The target is a DUF262 domain-containing protein from the Burkholderia cepacia complex.

Target sequence: MGRNLEIWRIAMVLAPTSLRSRIHAFPGDRSRNANWTLEQQQEYIDAILRDRWVDTQVWMRTSGDDGFARFGVVDGMRRLRTIWQFGDGKLPLSGSCDPIDGEVVAGMRYDELPEAVRARFLAYEFAVFSFDGDDVVDVFERVNRVAEPLGAIEHGNMT

Starting minibinder sequence: MKYTQKEILKRLKKIYKKNPFLAFIYAQELLREAAPRLDKESQKKLLRILFDILVAIVDGDKKKVKELLKEYLKVIFGDDIEEIDFDFGGE

All structures and binding effects described here were computed, not measured.

## Candidate 1: A35D, Q43Y, F51D

Predictions indicated that A35D, Q43Y and F51D might render the binder far less potent than the starting design, which remained the parent sequence. Binder Ala35 and Gln43 had rested against target Trp53, and binder Phe51 against target Arg3, Asn4, Leu5 and Phe129. No reliable bound arrangement emerged. Burying carboxylates in place of nonpolar groups was a plausible cause, although no substitution was tested alone.

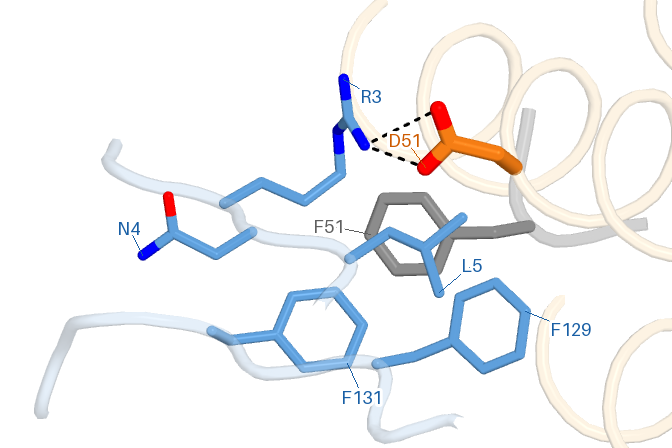
F51D, with the old side chain in gray, the new one in orange, and target Arg3, Asn4, Leu5, Phe129 and Phe131 in blue. Only one of the repeated predictions is pictured each time, with dashes for its possible hydrogen bonds; the description keeps to bonds found in a majority of the models.

## Candidate 2: F24Q, Q43S, R48W

Were the binder to take on F24Q, Q43S and R48W, the predicted result would be a large loss of binding. Binder Phe24 had packed against target Trp59 and Val143, whereas glutamine only grazed Trp59. The binder shifted, its Ser43 meeting target Val54 instead of Trp53, while its Trp48 kept the contact with target Leu5. Lost aromatic packing may have contributed.

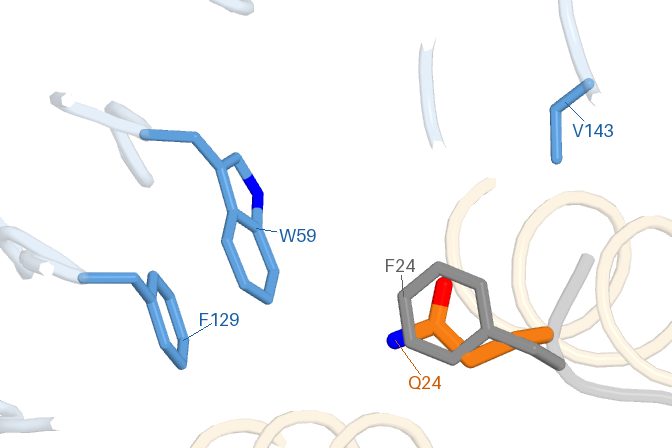
F24Q beside target Trp59, Phe129 and Val143.

## Candidate 3: N19L, K40H, V58L

Following N19L, K40H and V58L, the binder was expected to bind about as tightly as the parent sequence. Binder Leu19 settled against target Val146, and binder Leu58 reached target Arg3 as well as Val139. At binder position 40, a salt bridge to target Asp51 became a hydrogen bond. Gains and losses may have cancelled, and none of the substitutions was kept.

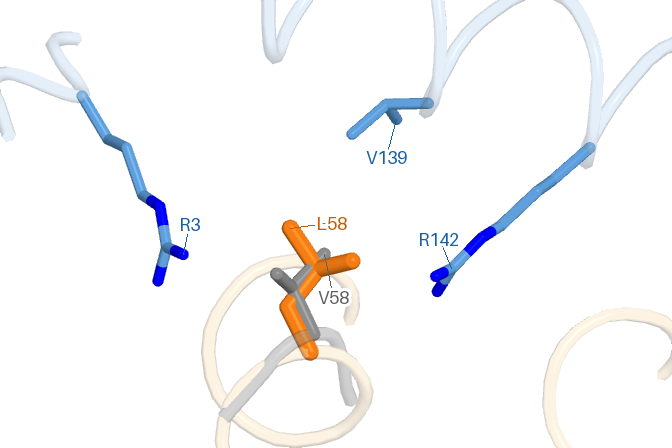
V58L with target Arg3, Val139 and Arg142.

## Candidate 4: F21Y, E29Q, I76V

With F21Y, E29Q and I76V, the modelled binder appeared to bind about as tightly, and the parent sequence stood. Binder Tyr21 lay against target Arg142 and Val143 as phenylalanine had, consistent with their shared ring. Binder position 29 only brushed the target, and position 76 made no lasting contact before or after.

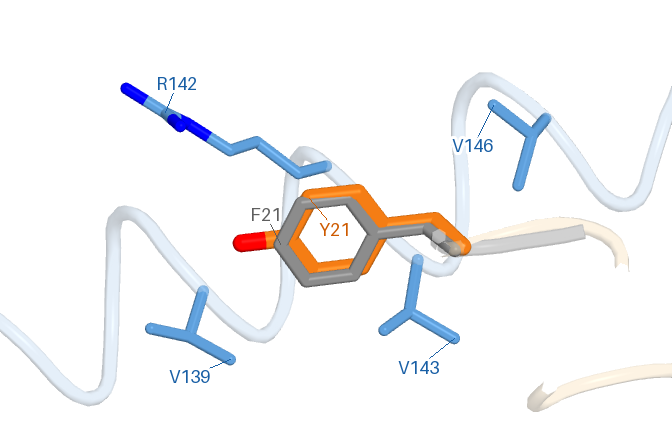
F21Y among target Val139, Arg142, Val143 and Val146.

## Candidate 5: L54M

Predictions suggested that L54M might render the binder more potent, and this candidate became the parent sequence. Leu54, in the binder's third helix, had touched target Trp59, Phe129 and Val139. Methionine kept Trp59 and Val139, left Phe129, and reached target Phe131, Val136 and Phe140. Its longer, flexible side chain probably fitted this hydrophobic pocket better than branched leucine.

The binder also shifted. Its Gln28 gained a hydrogen bond to target Gln57 and its Pro36 met target Trp53, while its Lys44 lost a salt bridge to target Glu125.

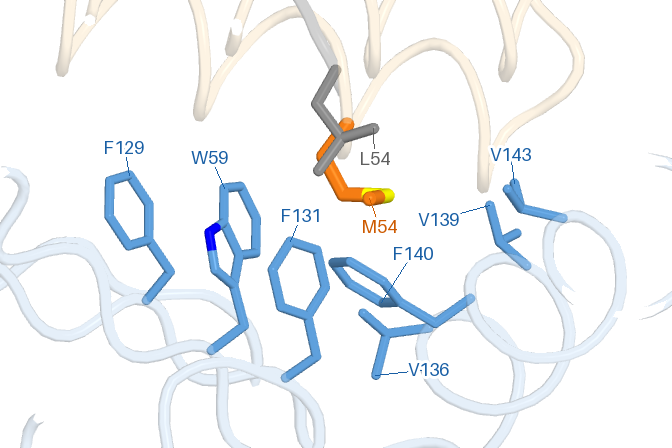
L54M with target Trp59, Phe129, Phe131, Val136, Val139, Phe140 and Val143.

## Candidate 6: V58M

Were the binder to adopt V58M, the computed result would be essentially unchanged binding, so valine stayed. Methionine at binder position 58 added target Phe131 to an existing contact with target Asp135, but binder Met54 lost its hold on Phe131. One methionine may simply have displaced the other.

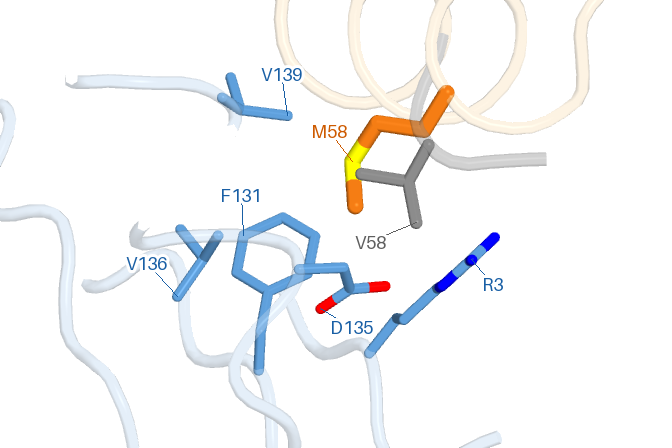
V58M near target Arg3, Phe131, Asp135, Val136 and Val139.

## Candidate 7: R48E

Following R48E, the binder was predicted to bind about as tightly as the parent sequence, which was retained. Arginine and glutamate at this third-helix position both leaned on target Leu5. Tolerance of the charge reversal suggested that the contact used the side chain's hydrocarbon stem.

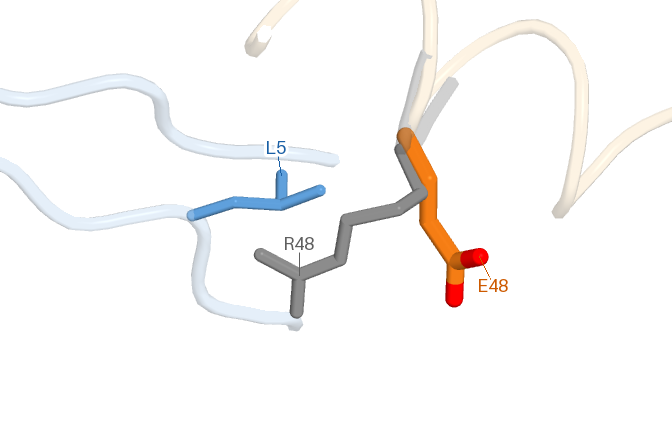
R48E beside target Leu5.

## Candidate 8: Q28A, L31N, D59S

With Q28A, L31N and D59S, the modelled binder appeared to bind far less tightly. Binder Ala28 could not form the hydrogen bond to target Gln57, binder Asn31 only skimmed target Trp53 where leucine had packed, and binder Ser59 gave up the salt bridge to target Arg3. Each substitution removed an interaction, so their separate costs remained unknown.

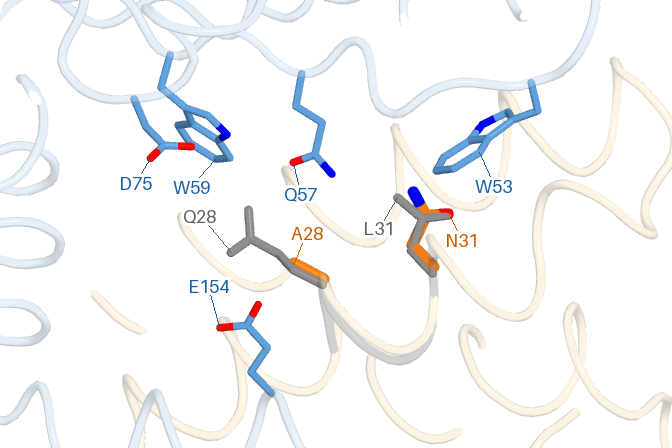
L31N and Q28A with target Trp53, Gln57, Trp59, Asp75 and Glu154.

## Candidate 9: I25Y, Q43Y, V55D

By computation, I25Y, Q43Y and V55D seemed likely to render the binder less potent than the parent sequence. Binder Tyr25 reached target Ala147 in addition to Val143, and binder Tyr43 hydrogen-bonded to target Trp53. Binder Asp55 exchanged packing against target Arg3 and Phe131 for a salt bridge to Arg3. The binder moved and its Leu31 left target Trp53, so the new polar contacts apparently did not repay the lost packing.

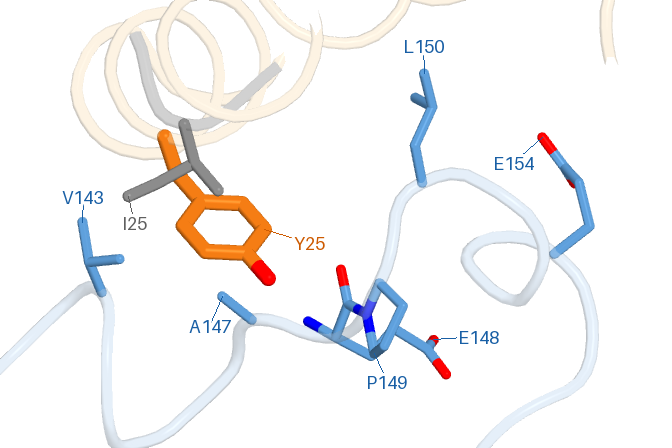
I25Y with target residues including Val143, Ala147 and Leu150.

## Candidate 10: R32H

Were the binder to take on R32H, no appreciable change in binding would be expected, and arginine was kept. Binder Arg32 had formed a salt bridge with target Asp55 but lay near the like charge of target Arg79. Histidine hydrogen-bonded to Asp55 and still touched target Trp53. Relief of repulsion may have offset the lost salt bridge.

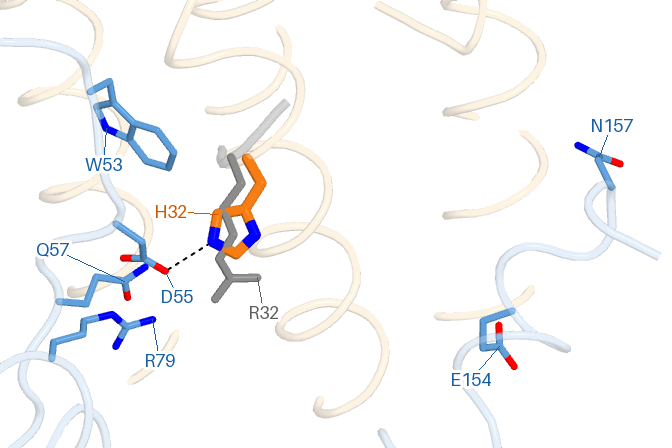
R32H with target residues including Trp53, Asp55 and Arg79.

## Candidate 11: I25V, R32Y, L47R

Following I25V, R32Y and L47R, the binder was predicted to bind far less tightly. Binder Leu47 had rested on target Phe129, whereas arginine turned to a salt bridge with target Asp55 and a hydrogen bond with target Gln57. Binder Tyr32 hydrogen-bonded to Asp55, and binder Val25 met target Ala147 instead of Val143. The binder shifted, parting its Met54 from target Phe140. A charge at a nonpolar site was one possible cause.

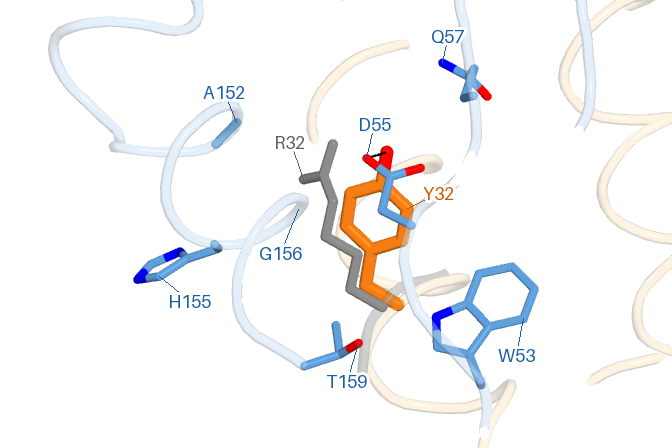
R32Y with target residues including Trp53, Asp55 and His155.

## Candidate 12: I15H, F24V, E29F

With I15H, F24V and E29F, the binder appeared in the predictions to bind much less tightly. Binder Ile15 had touched target Leu150, binder Phe24 had packed against target Trp59 and Phe140, and binder Glu29 had been peripheral. None of the replacements held a stable contact, and the binder moved. As in candidate 2, removing the ring at position 24 accompanied a large loss, again alongside other changes.

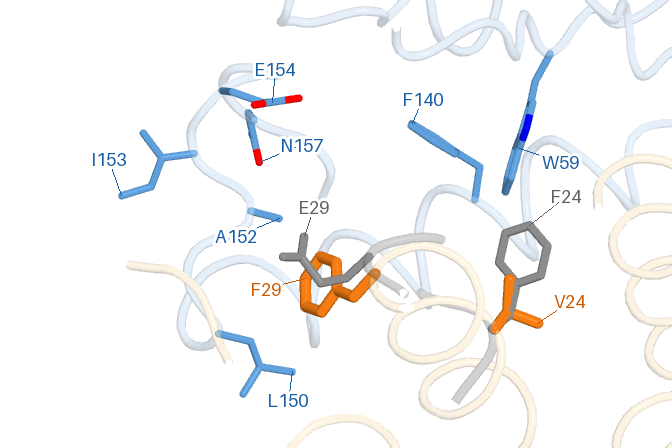
F24V and E29F with target residues including Trp59, Phe140 and Leu150.

## Candidate 13: V55D

Modelling indicated that V55D alone might render the binder far less potent. Binder Val55 had packed against target Arg3 and Phe131, while aspartate offered only a salt bridge to Arg3. The binder was displaced, separating its Phe24 from target Trp59 and its Gln28 from target Gln57. The site probably needed nonpolar surface more than a complementary charge. The contacts did not establish why candidate 9, which also carried V55D, suffered less.

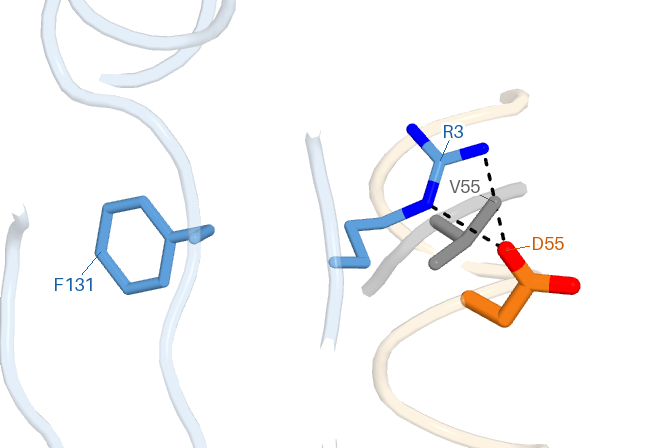
V55D beside target Arg3 and Phe131.

## Candidate 14: K18R, Q28Y, A35F

Were the binder to acquire K18R, Q28Y and A35F, the predicted result would be a large loss of binding. Binder position 18 stayed clear of the target, Tyr28 hydrogen-bonded to target Asp75 as well as Gln57, and Phe35 touched target Trp53 as alanine had. Elsewhere, binder Leu22, Gln43 and Ile57 lost target Leu150, Trp53 and Val139, respectively. The larger rings may have crowded the interface, but the contacts did not fully explain so large an effect.

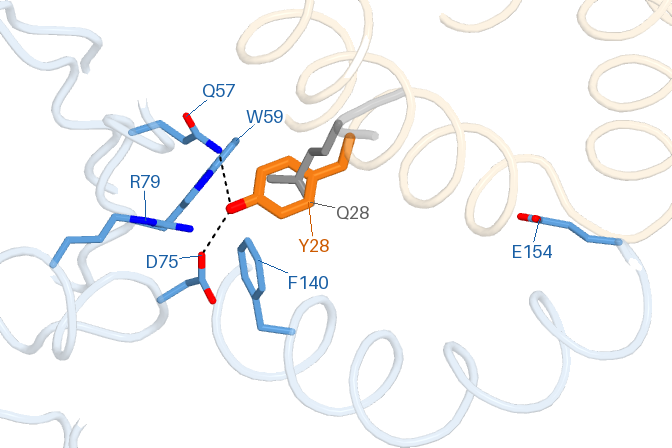
Q28Y with target residues including Gln57, Trp59 and Asp75.

## Candidate 15: F21M, L22V, L50V

Following F21M, L22V and L50V, the binder was expected to bind about as tightly, leaving the parent sequence unchanged. Binder Met21 touched target Val139 and Arg142 instead of Val143. Shortening binder Leu22 gave up target Ala147 and Leu150, while binder Val50 settled against target Trp59. These nonpolar exchanges seemed to redistribute packing without improving it.

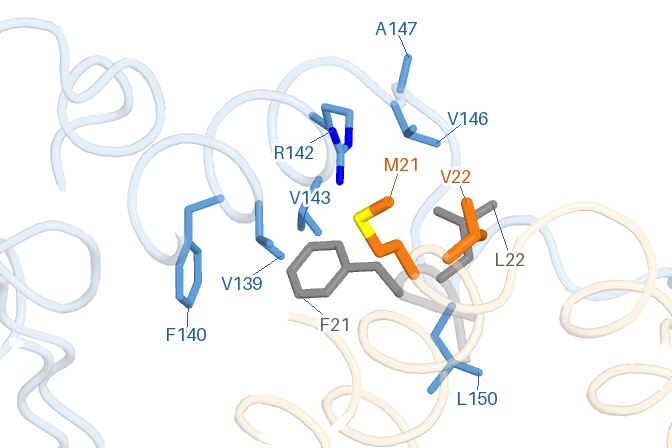
F21M and L22V with target residues including Val139, Arg142, Val146 and Leu150.

## Candidate 16: F21Y, E29R, V58I

With F21Y, E29R and V58I, the modelled binder appeared to bind more tightly, and all three joined L54M in the parent sequence. Binder Tyr21 kept target Val143, added target Val139 and Arg142, and hydrogen-bonded to that arginine. Binder Arg29 lay against target Leu150, whereas glutamate had only grazed target Glu154 and Asn157. Binder Ile58 reached target Phe131 while retaining Asp135.

Broader packing and the new hydrogen bond may both have helped. No single substitution could be credited, particularly as F21Y had brought no evident gain in the different setting of candidate 4.

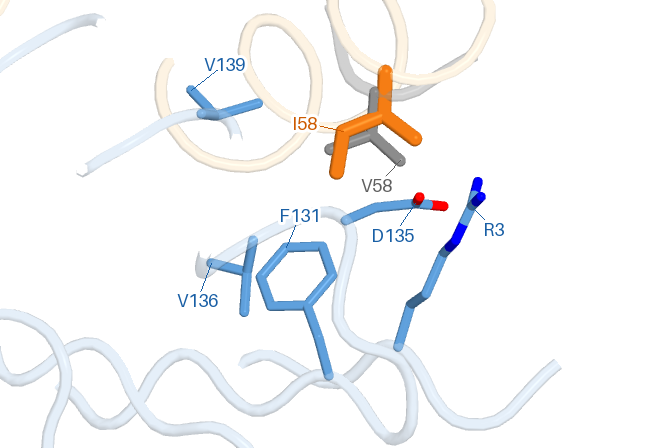
V58I near target Arg3, Phe131, Asp135, Val136 and Val139.

## Candidate 17: Y26L

Predictions suggested that Y26L might leave the binder about as potent as the parent sequence, and tyrosine stayed. Neither side chain at this second-helix position made a persistent contact with the target, which probably accounted for the result.

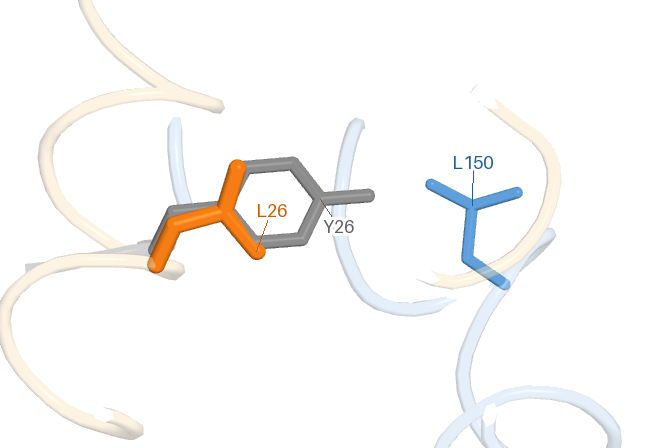
Y26L with target Leu150.

## Candidate 18: Q43M

Were the binder to take on Q43M, the computed result would be a loss of binding, so glutamine was retained. Both residues at binder position 43 lay against target Trp53, but with methionine, binder Pro36 lost its contact with that ring. The polar amide may have helped maintain the local arrangement, though the contacts showed no direct mechanism.

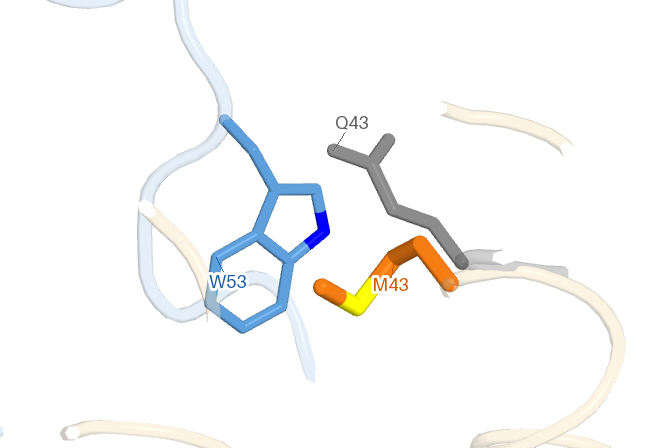
Q43M beside target Trp53.

## The resulting design

Candidate 16 was the best overall. It carried F21Y, E29R, L54M and V58I, and was predicted to bind far better than the starting design, with a confidently modelled interface.

Final sequence: MKYTQKEILKRLKKIYKKNPYLAFIYAQRLLREAAPRLDKESQKKLLRILFDIMVAIIDGDKKKVKELLKEYLKVIFGDDIEEIDFDFGGE

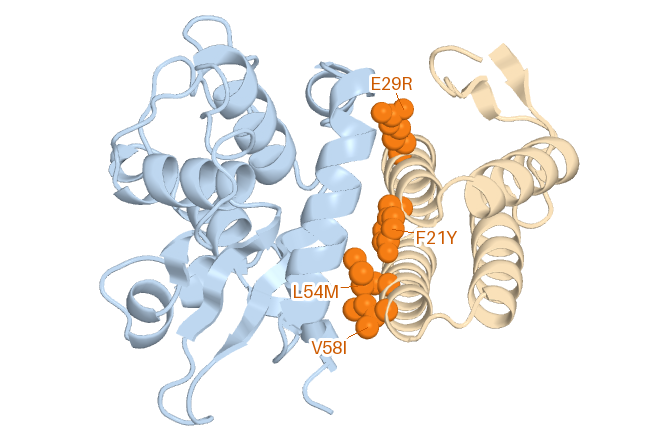
The final complex, with the target in pale blue, the binder in pale orange, and side chains that differ from the start as orange spheres.

The predictions favored a hydrophobic core on the binder's second and third helices. The clearest gain came from flexible Met54, facing target Trp59, Phe131, Val139 and Phe140, and nonpolar Val55 was strongly preferred to aspartate. Combined substitutions gave less direct support for aromatic binder residues at 24 and 51, aliphatic ones at 25, 31 and 47, and a small one at 35.

Around that core, the predictions favored binder Gln43 against target Trp53, and binder Tyr21, Arg29 and Ile58 as a set. More tentatively, they supported keeping the hydrogen bond from binder Gln28 to target Gln57 and the salt bridge from binder Asp59 to target Arg3. Binder position 32 tolerated histidine, 48 glutamate and 26 leucine. The changes to avoid, by these predictions, were charges in the nonpolar core, even where they formed salt bridges, removal of its aromatic rings, and probably bulky rings at binder positions 28 and 35.